The target is a cupin type-2 domain-containing protein.

Target sequence: MGMAYKTQESAEALWVIRDKVQFMGEVPEMGLSVLEVTVPPGSGTPPHKHQSIEIFRVLSGEITFTLFDSAPPTQIVAHAGDVLTLRSYQPHNYVNTGTLPAQMLSIVENSMSRFFRDLGHTEVPPAGPPSNEEIEAVMAACQRHGIEILNI

Starting minibinder sequence: RKFTPEETENFVFAVTYTVFILVLKGGPEKYDDEKILKLAHKHMLDFGMEDDDAYEAGKKALEIIKEQLAQ

Structure prediction before any mutation:
């Protein structure tokens, strides 16, 4: 059941590697999910691409996005209030290059929500770099969900 | 531009994660230290670090990856 109203405090949360993903709502008729993502300093994604579009609005802190669809790649340091939109299969990454946690609103297609639910954990992860097992889980989940990790 | 020590440490963490994934995906037996360093250095440059700083930060990422691979 998708509720029309949800507080951040009541939202279901899963940890995807080191990022906290909260499920804020759905628009099932459009196949969209509304998420809030909390990114600790130094956390981020490798370069990757996927069918799901993504809309990000930074709510606090800063996130550095890299877009790999040009040479040289475009880097954008997004701050609170800034919006980035990613087209289907647009190659990108993000990293919190600041020293404080960052929060961003994320609107994704439900295929990406299924990926987060498949990979995510209810327990708070340990500090530090991901273990070999955690990385193998990421690669397996990416393969299952059509997320391509790029060597670029 | 010059980055603070804290910013540099965050870059090292992020690049370590990215490069470690690529090494495991491609097969660790196919990567020697020089290959890993080259990849890490390239990713540091992508963040806009100057070449010498990127090389030094890349060496830090290499050492972390080697430590992780030994586990």
């Amino acid at each position: 059941m998708g509720m029309a109203y949800k507080t951040q405090e009541s939202a279901e949360a899963l940890w995807v590697i080191r990022d906290k993903v909260q499920f804020m709502g759905e628009v099932p008729e459009m196949g969209l999910s509304v998420l809030e993502v909390t990114v600790p300093p130094g956390s981020g994604t490798p370069p990757h691409k996927h069918q799901s579009i993504e809309i990000f609005r930074v709510l606090s802190g800063e996130i550095t996005f890299t877009l790999f669809d040009s040479a040289p790649p475009t880097q954008i340091v997004a701050h609170a209030g800034d919006v980035l939109t990613l087209r289907s299969y647009q190659p990108h990454n993000y990293v919190n290059t600041g020293t404080l946690p960052a929060q961003m609103l994320s609107i994704v297609e439900n295929s990406m929500s299924r990926f987060f639910r498949d990979l995510g954990h209810t327990e708070v992860p340990p500090a530090g770099p991901p273990s070999n097992e955690e990385i193998e889980a990421v690669m397996a989940a990416c393969q299952r969900h059509g997320i391509e990790i790029l060597n670029i | 531009r010059k980055f603070t020590p804290e910013e540099t440490e965050n870059f090292v963490f992020a690049v370590t994660y990215t490069v470690f994934i690529l090494v495991l995906k491609g097969g660790p037996e196919k990567y020697d230290d020089e290959k890993i360093l080259k990849l890490a250095h390239k990713h540091m440059l992508d963040f806009g670090m100057e070449d010498d700083d990127a090389y030094e930060a890349g060496k830090k990422a290499l050492e972390i990856i080697k430590e992780q691979l030994a586990q």

Every structure and every effect on binding described here comes from computation, not from experiment.

The first round makes the change Ile21Tyr in helix 1 of the binder, where the isoleucine rests against target residues Ile135, Met139 and Ile149. This is expected to reduce affinity greatly, and the starting sequence remains the working design. The variant cannot be placed reliably on the target. The hydrophobic patch probably lacks room for a long aromatic side chain with a polar tip.

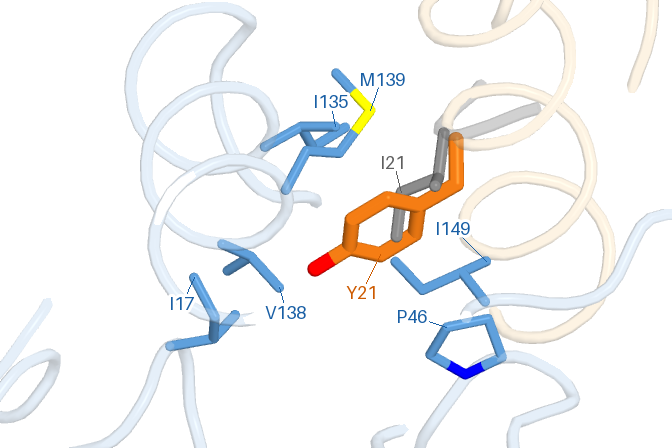
Binder change Ile21Tyr, with the old side chain in gray, the new one in orange and target residues, including Ile135, Met139 and Ile149, in blue. These views use one predicted model apiece and draw its polar contacts as dashes; some don't hold up in repeat predictions, and the text doesn't count them.

Round 2 tests Tyr17Ser, one turn earlier on helix 1, where the tyrosine contacts the target's Pro46, Pro130 and Ile135. Affinity is expected to fall, so tyrosine stays. No dependable model of the complex results, but aromatic rings pack well on prolines, and serine is presumably too short to cover this surface.

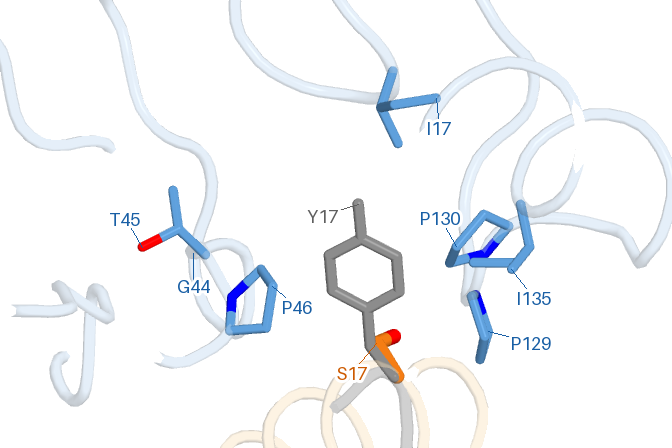
Tyr17Ser near target Pro46, Pro130 and Ile135.

Round 3 introduces Asn10Glu in helix 1. The asparagine lies against target Pro41 and Gly42 and hydrogen-bonds to the backbone of target Gly98. A large reduction in affinity is expected, and the change is dropped. The new contacts are uncertain. Glutamate is longer, charged and unable to donate a side-chain hydrogen bond, any of which could spoil a close fit against these loops.

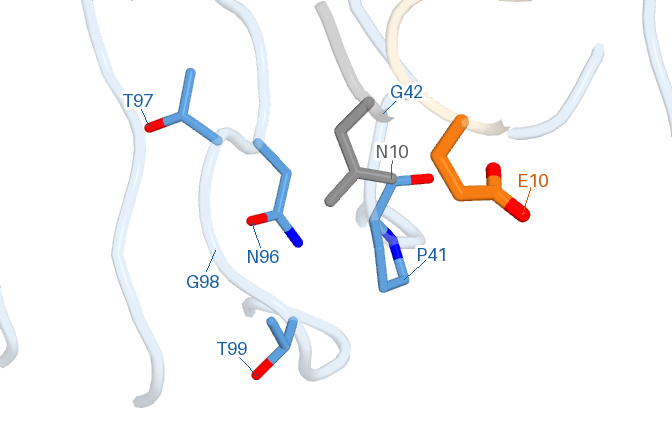
Asn10Glu beside target Pro41, Gly42 and Gly98.

Round 4 moves to helix 2 with Asp46Asn, at a residue whose backbone hydrogen-bonds to target Gln75. Expected affinity is essentially unchanged, and the working design keeps aspartate. Asparagine makes the same bond, although binder Lys42 loses its hydrogen bond to the backbone of target Ile152. A contact made through the main chain plausibly survives because it does not need the side chain's charge.

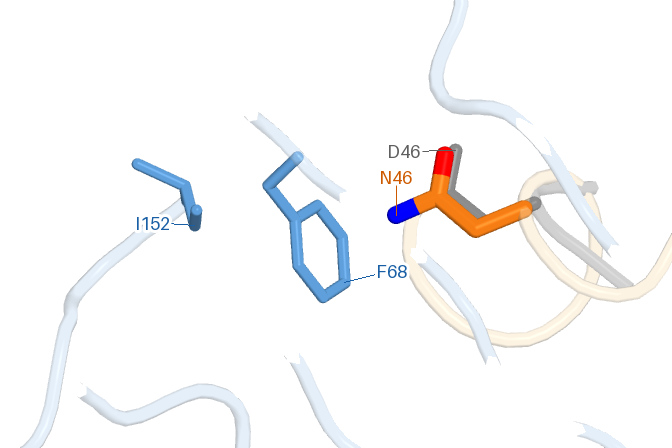
Asp46Asn with target Phe68 and Ile152.

In round 5, Asn10Tyr replaces the asparagine that meets target Pro41 and Gly42 and bonds to the target backbone at Gly98. The change is expected to reduce affinity sharply and is not kept. The binding arrangement is unresolved. Since both a charged and an aromatic replacement fare badly, the site seems to need asparagine's compact shape, its hydrogen bond, or both.

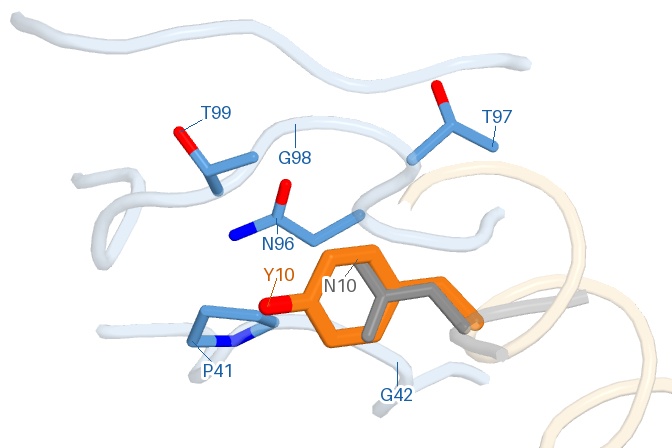
Asn10Tyr beside target Pro41, Gly42 and Gly98.

Round 6 reverses a charge with Glu7Arg, at a helix 1 position that only grazes target Thr97. Lower affinity is expected, and glutamate is retained. The variant has no trustworthy placement, and so marginal an original contact does not explain the loss.

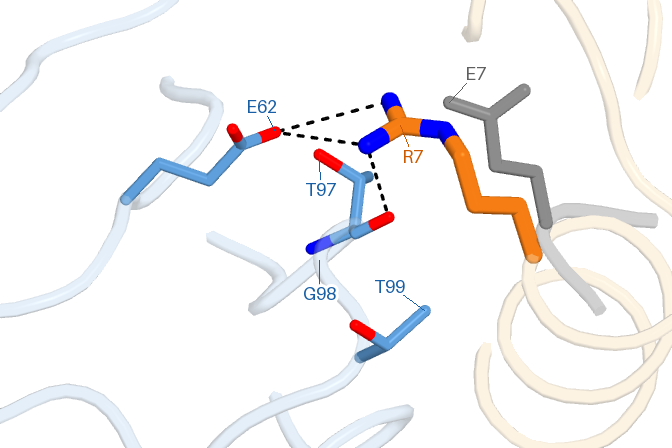
Glu7Arg near target Glu62, Thr97 and Thr99.

Round 7 examines Gln68His in helix 3, where the glutamine hydrogen-bonds to the backbone of target Pro130. This is expected to reduce affinity, leaving the working design as it was. The histidine's contacts cannot be assigned with confidence, but its shorter, stiffer side chain may fail to reach the same backbone group.

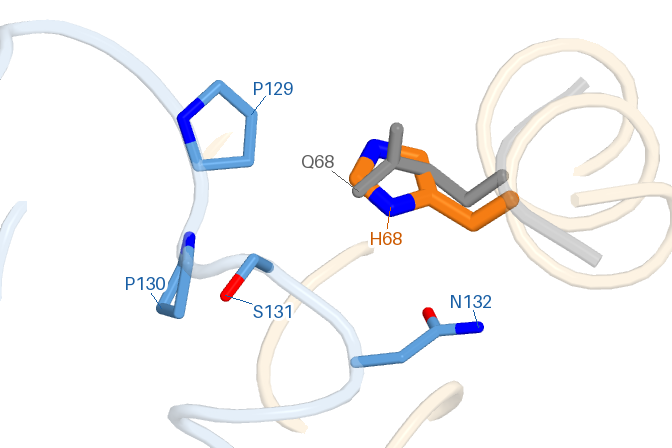
Gln68His alongside target Pro129, Pro130, Ser131 and Asn132.

Round 8 makes Lys25Arg in helix 1, where the lysine lightly brushes target Met139 and Ile149. Expected affinity drops, so lysine remains. No reliable complex emerges. Because the positive charge is conserved, the bulkier guanidinium group may be what fits poorly beside these hydrophobic residues.

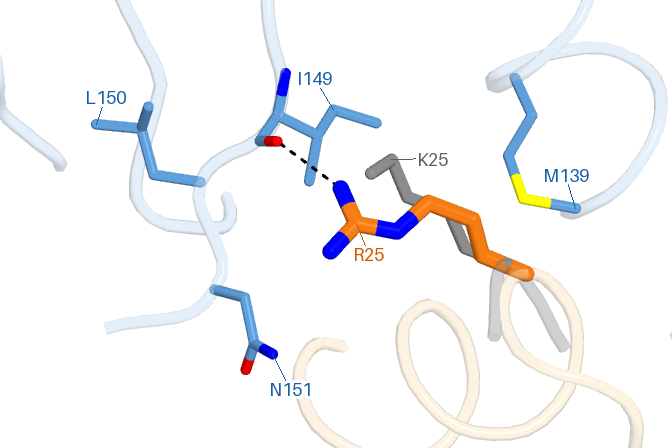
Lys25Arg near target Met139, Ile149 and Asn151.

Round 9 brings His43Val to helix 2, at a histidine in marginal contact with target Pro47 and Ile152. The change is expected to reduce affinity and is set aside. How this variant sits on the target is unclear. Valine is short and β-branched, so it might lose reach or unsettle the helix.

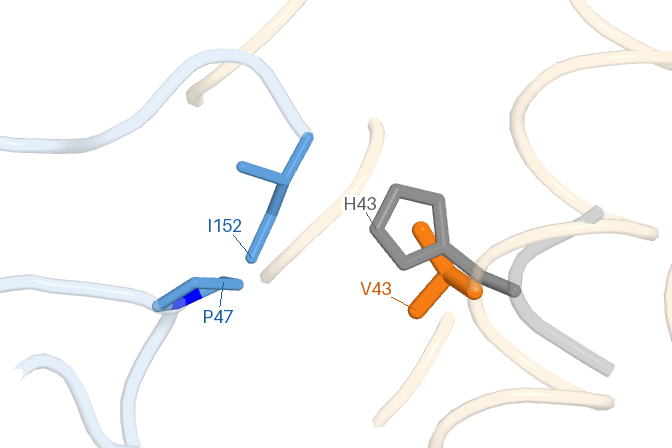
His43Val with target Pro47 and Ile152.

Round 10 tries His43Met, again replacing the histidine at the edge of target Pro47 and Ile152. A reduction in affinity is expected, and histidine stays. This complex is also poorly defined. Methionine is long and suits helices, so reach and helix stability cannot readily account for both results. Histidine's flat ring or polarity may matter, though its faint contacts leave this open.

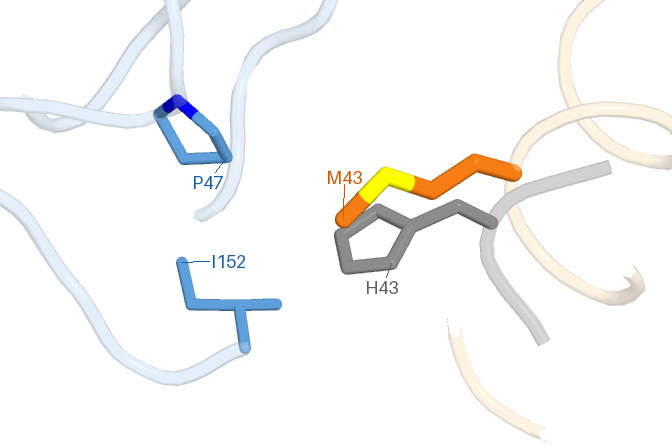
His43Met with target Pro47 and Ile152.

In round 11, Thr18Tyr alters a helix 1 residue that sits against target Pro46. It is expected to reduce affinity and is not adopted. Without a dependable structure for the variant, a plausible reading is that the large ring crowds a spot where the helix runs close to the target.

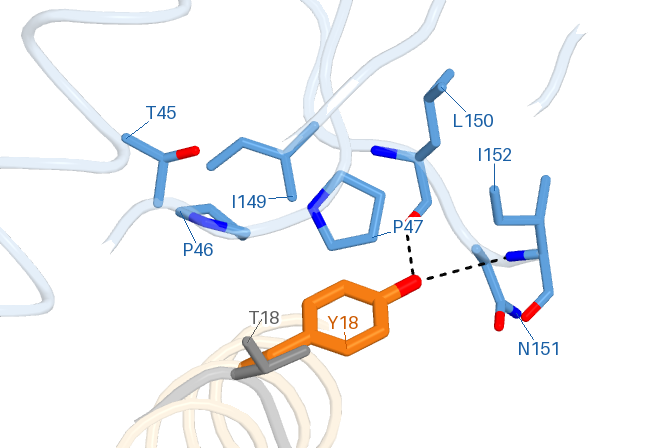
Thr18Tyr among target Pro46, Pro47, Ile149 and Asn151.

Round 12 tests Gly48Ile in the loop after helix 2, where the glycine scarcely reaches target Gln75. Affinity is expected to fall steeply, and glycine is kept. The variant's position on the target is uncertain, and the old contact is too slight to explain the effect. The binder's loop may need a backbone conformation that is easy for glycine but strained for isoleucine.

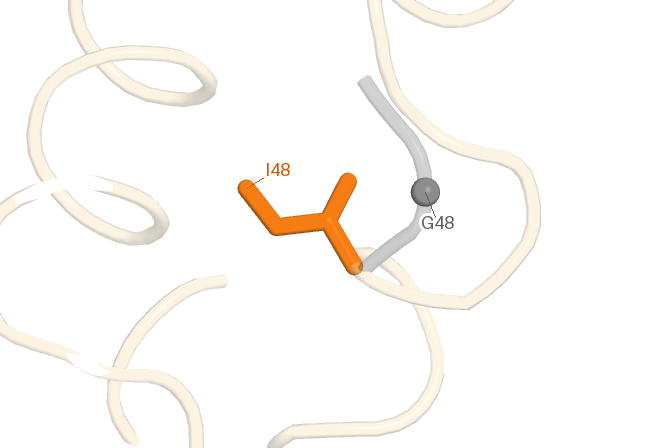
Gly48Ile laid onto the working design's pose, with no target residue close enough to be drawn.

Round 13 introduces Phe47Leu at the end of helix 2, where the phenylalanine leans on target Val95. The change is expected to enhance affinity greatly, and this variant becomes the working design. Leucine keeps the Val95 contact, and its backbone hydrogen-bonds to target Gln75, while binder Asp46 loses its bond to that residue. Elsewhere, binder Tyr31 gains a hydrogen bond to target Asn151. The smaller hydrophobic side chain probably lets the binder settle more comfortably against the target's strands.

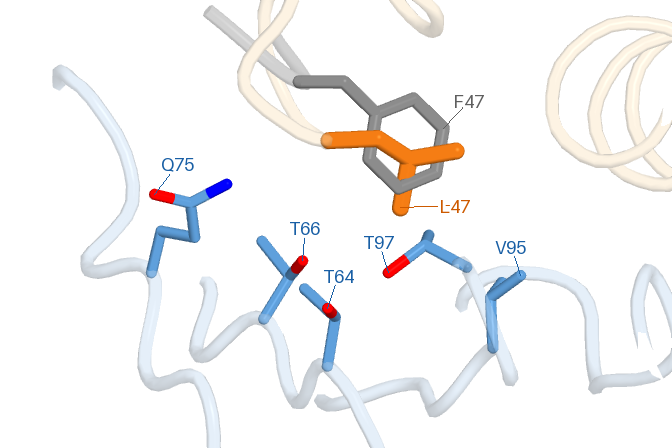
Phe47Leu facing target Thr64, Thr66, Gln75 and Val95.

Round 14 adds Phe20Arg to the design carrying Leu47. This helix 1 phenylalanine contacts target Asn132 and Ile135. Enhanced affinity is expected, and the change joins the working design. Arginine still lies against Ile135 and now hydrogen-bonds to target Asn132 and the backbone of target Pro130. In addition, the backbone of binder Asp46 bonds to target Thr66, and binder Gln68 rests on target Pro129. Arginine appears to suit this mixed surface, offering its aliphatic stem to the isoleucine and its hydrogen-bond donors to the polar groups.

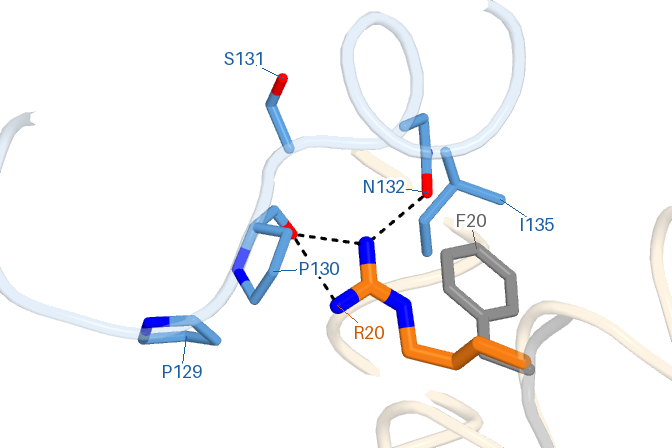
Phe20Arg next to target Pro130, Asn132 and Ile135.

Round 15 makes Leu47Ser, replacing the leucine that contacts target Val95 and bonds through its backbone to target Gln75. Relative to the working design, this is expected to reduce affinity, so leucine is retained. Serine only skims target Thr64, Thr66 and Gln75, and the hydrogen bonds from binder Tyr31 to target Asn151 and from binder Asp46 to target Thr66 disappear. Binder Glu7 also comes near the like-charged target Glu62. New contacts, binder Asp46 against target Phe68 and a backbone hydrogen bond from binder Leu69 to target Asn132, apparently do not compensate. Smaller size alone is thus unlikely to explain leucine's advantage over phenylalanine, as the position also seems to need hydrophobic contact with Val95.

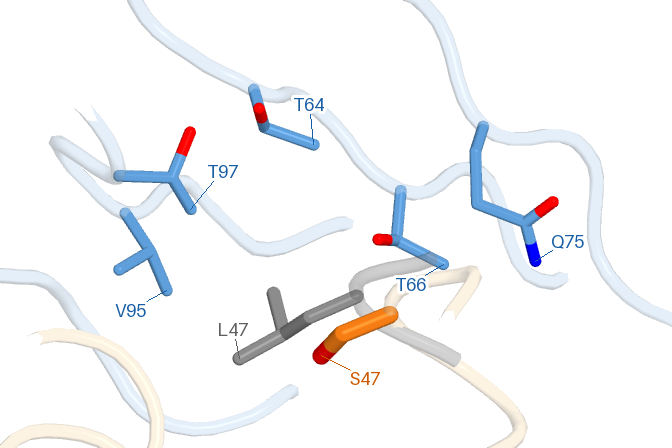
Leu47Ser facing target Thr64, Thr66, Gln75 and Val95.

Round 16 tests Lys25Leu in helix 1, where the working design's lysine now rests on target Ile149. Affinity is expected to stay about the same, and the change is not carried forward. Leucine contacts both Met139 and Ile149 of the target, without evident benefit from the extra packing. Taken with the arginine result on the starting design, this suggests that a fitting aliphatic shape matters more here than positive charge.

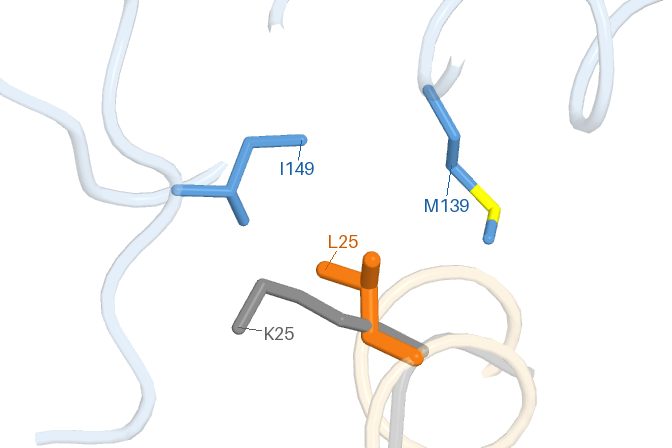
Lys25Leu against target Met139 and Ile149.

The best design overall is Phe20Arg+Phe47Leu, whose changes together are expected to enhance affinity greatly over the starting design.

Final sequence: RKFTPEETENFVFAVTYTVRILVLKGGPEKYDDEKILKLAHKHMLDLGMEDDDAYEAGKKALEIIKEQLAQ

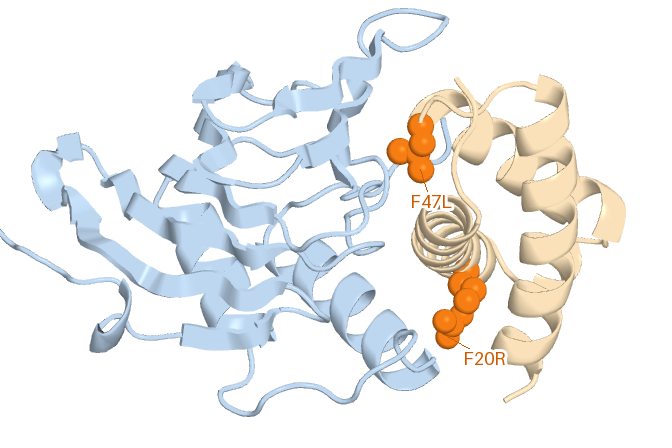
The final complex, with the target in pale blue, the binder in pale orange and the changed side chains, Arg20 and Leu47, as orange spheres.

For this target, the predictions favor an interface carried mainly by binder helix 1. They prefer a compact asparagine at position 10 against target Pro41, Gly42 and Gly98, tyrosine at 17 over target Pro130 and Ile135, and a small residue such as threonine at 18 beside target Pro46. Position 21 suits an aliphatic isoleucine in the patch formed by target Ile135, Met139 and Ile149. At position 20 they favor arginine, which combines packing with hydrogen bonds to target Pro130 and Asn132. Beyond helix 1, they favor a medium-sized hydrophobic leucine at 47 on target Val95, with binder His43, Gly48 and Gln68 retained. Asparagine at 46 and leucine at 25 are tolerated without predicted gain. The predictions argue against tyrosine at binder positions 10, 18 or 21, glutamate at 10, serine at 17 or 47, arginine at 7 or 25, and isoleucine in place of the loop glycine at 48.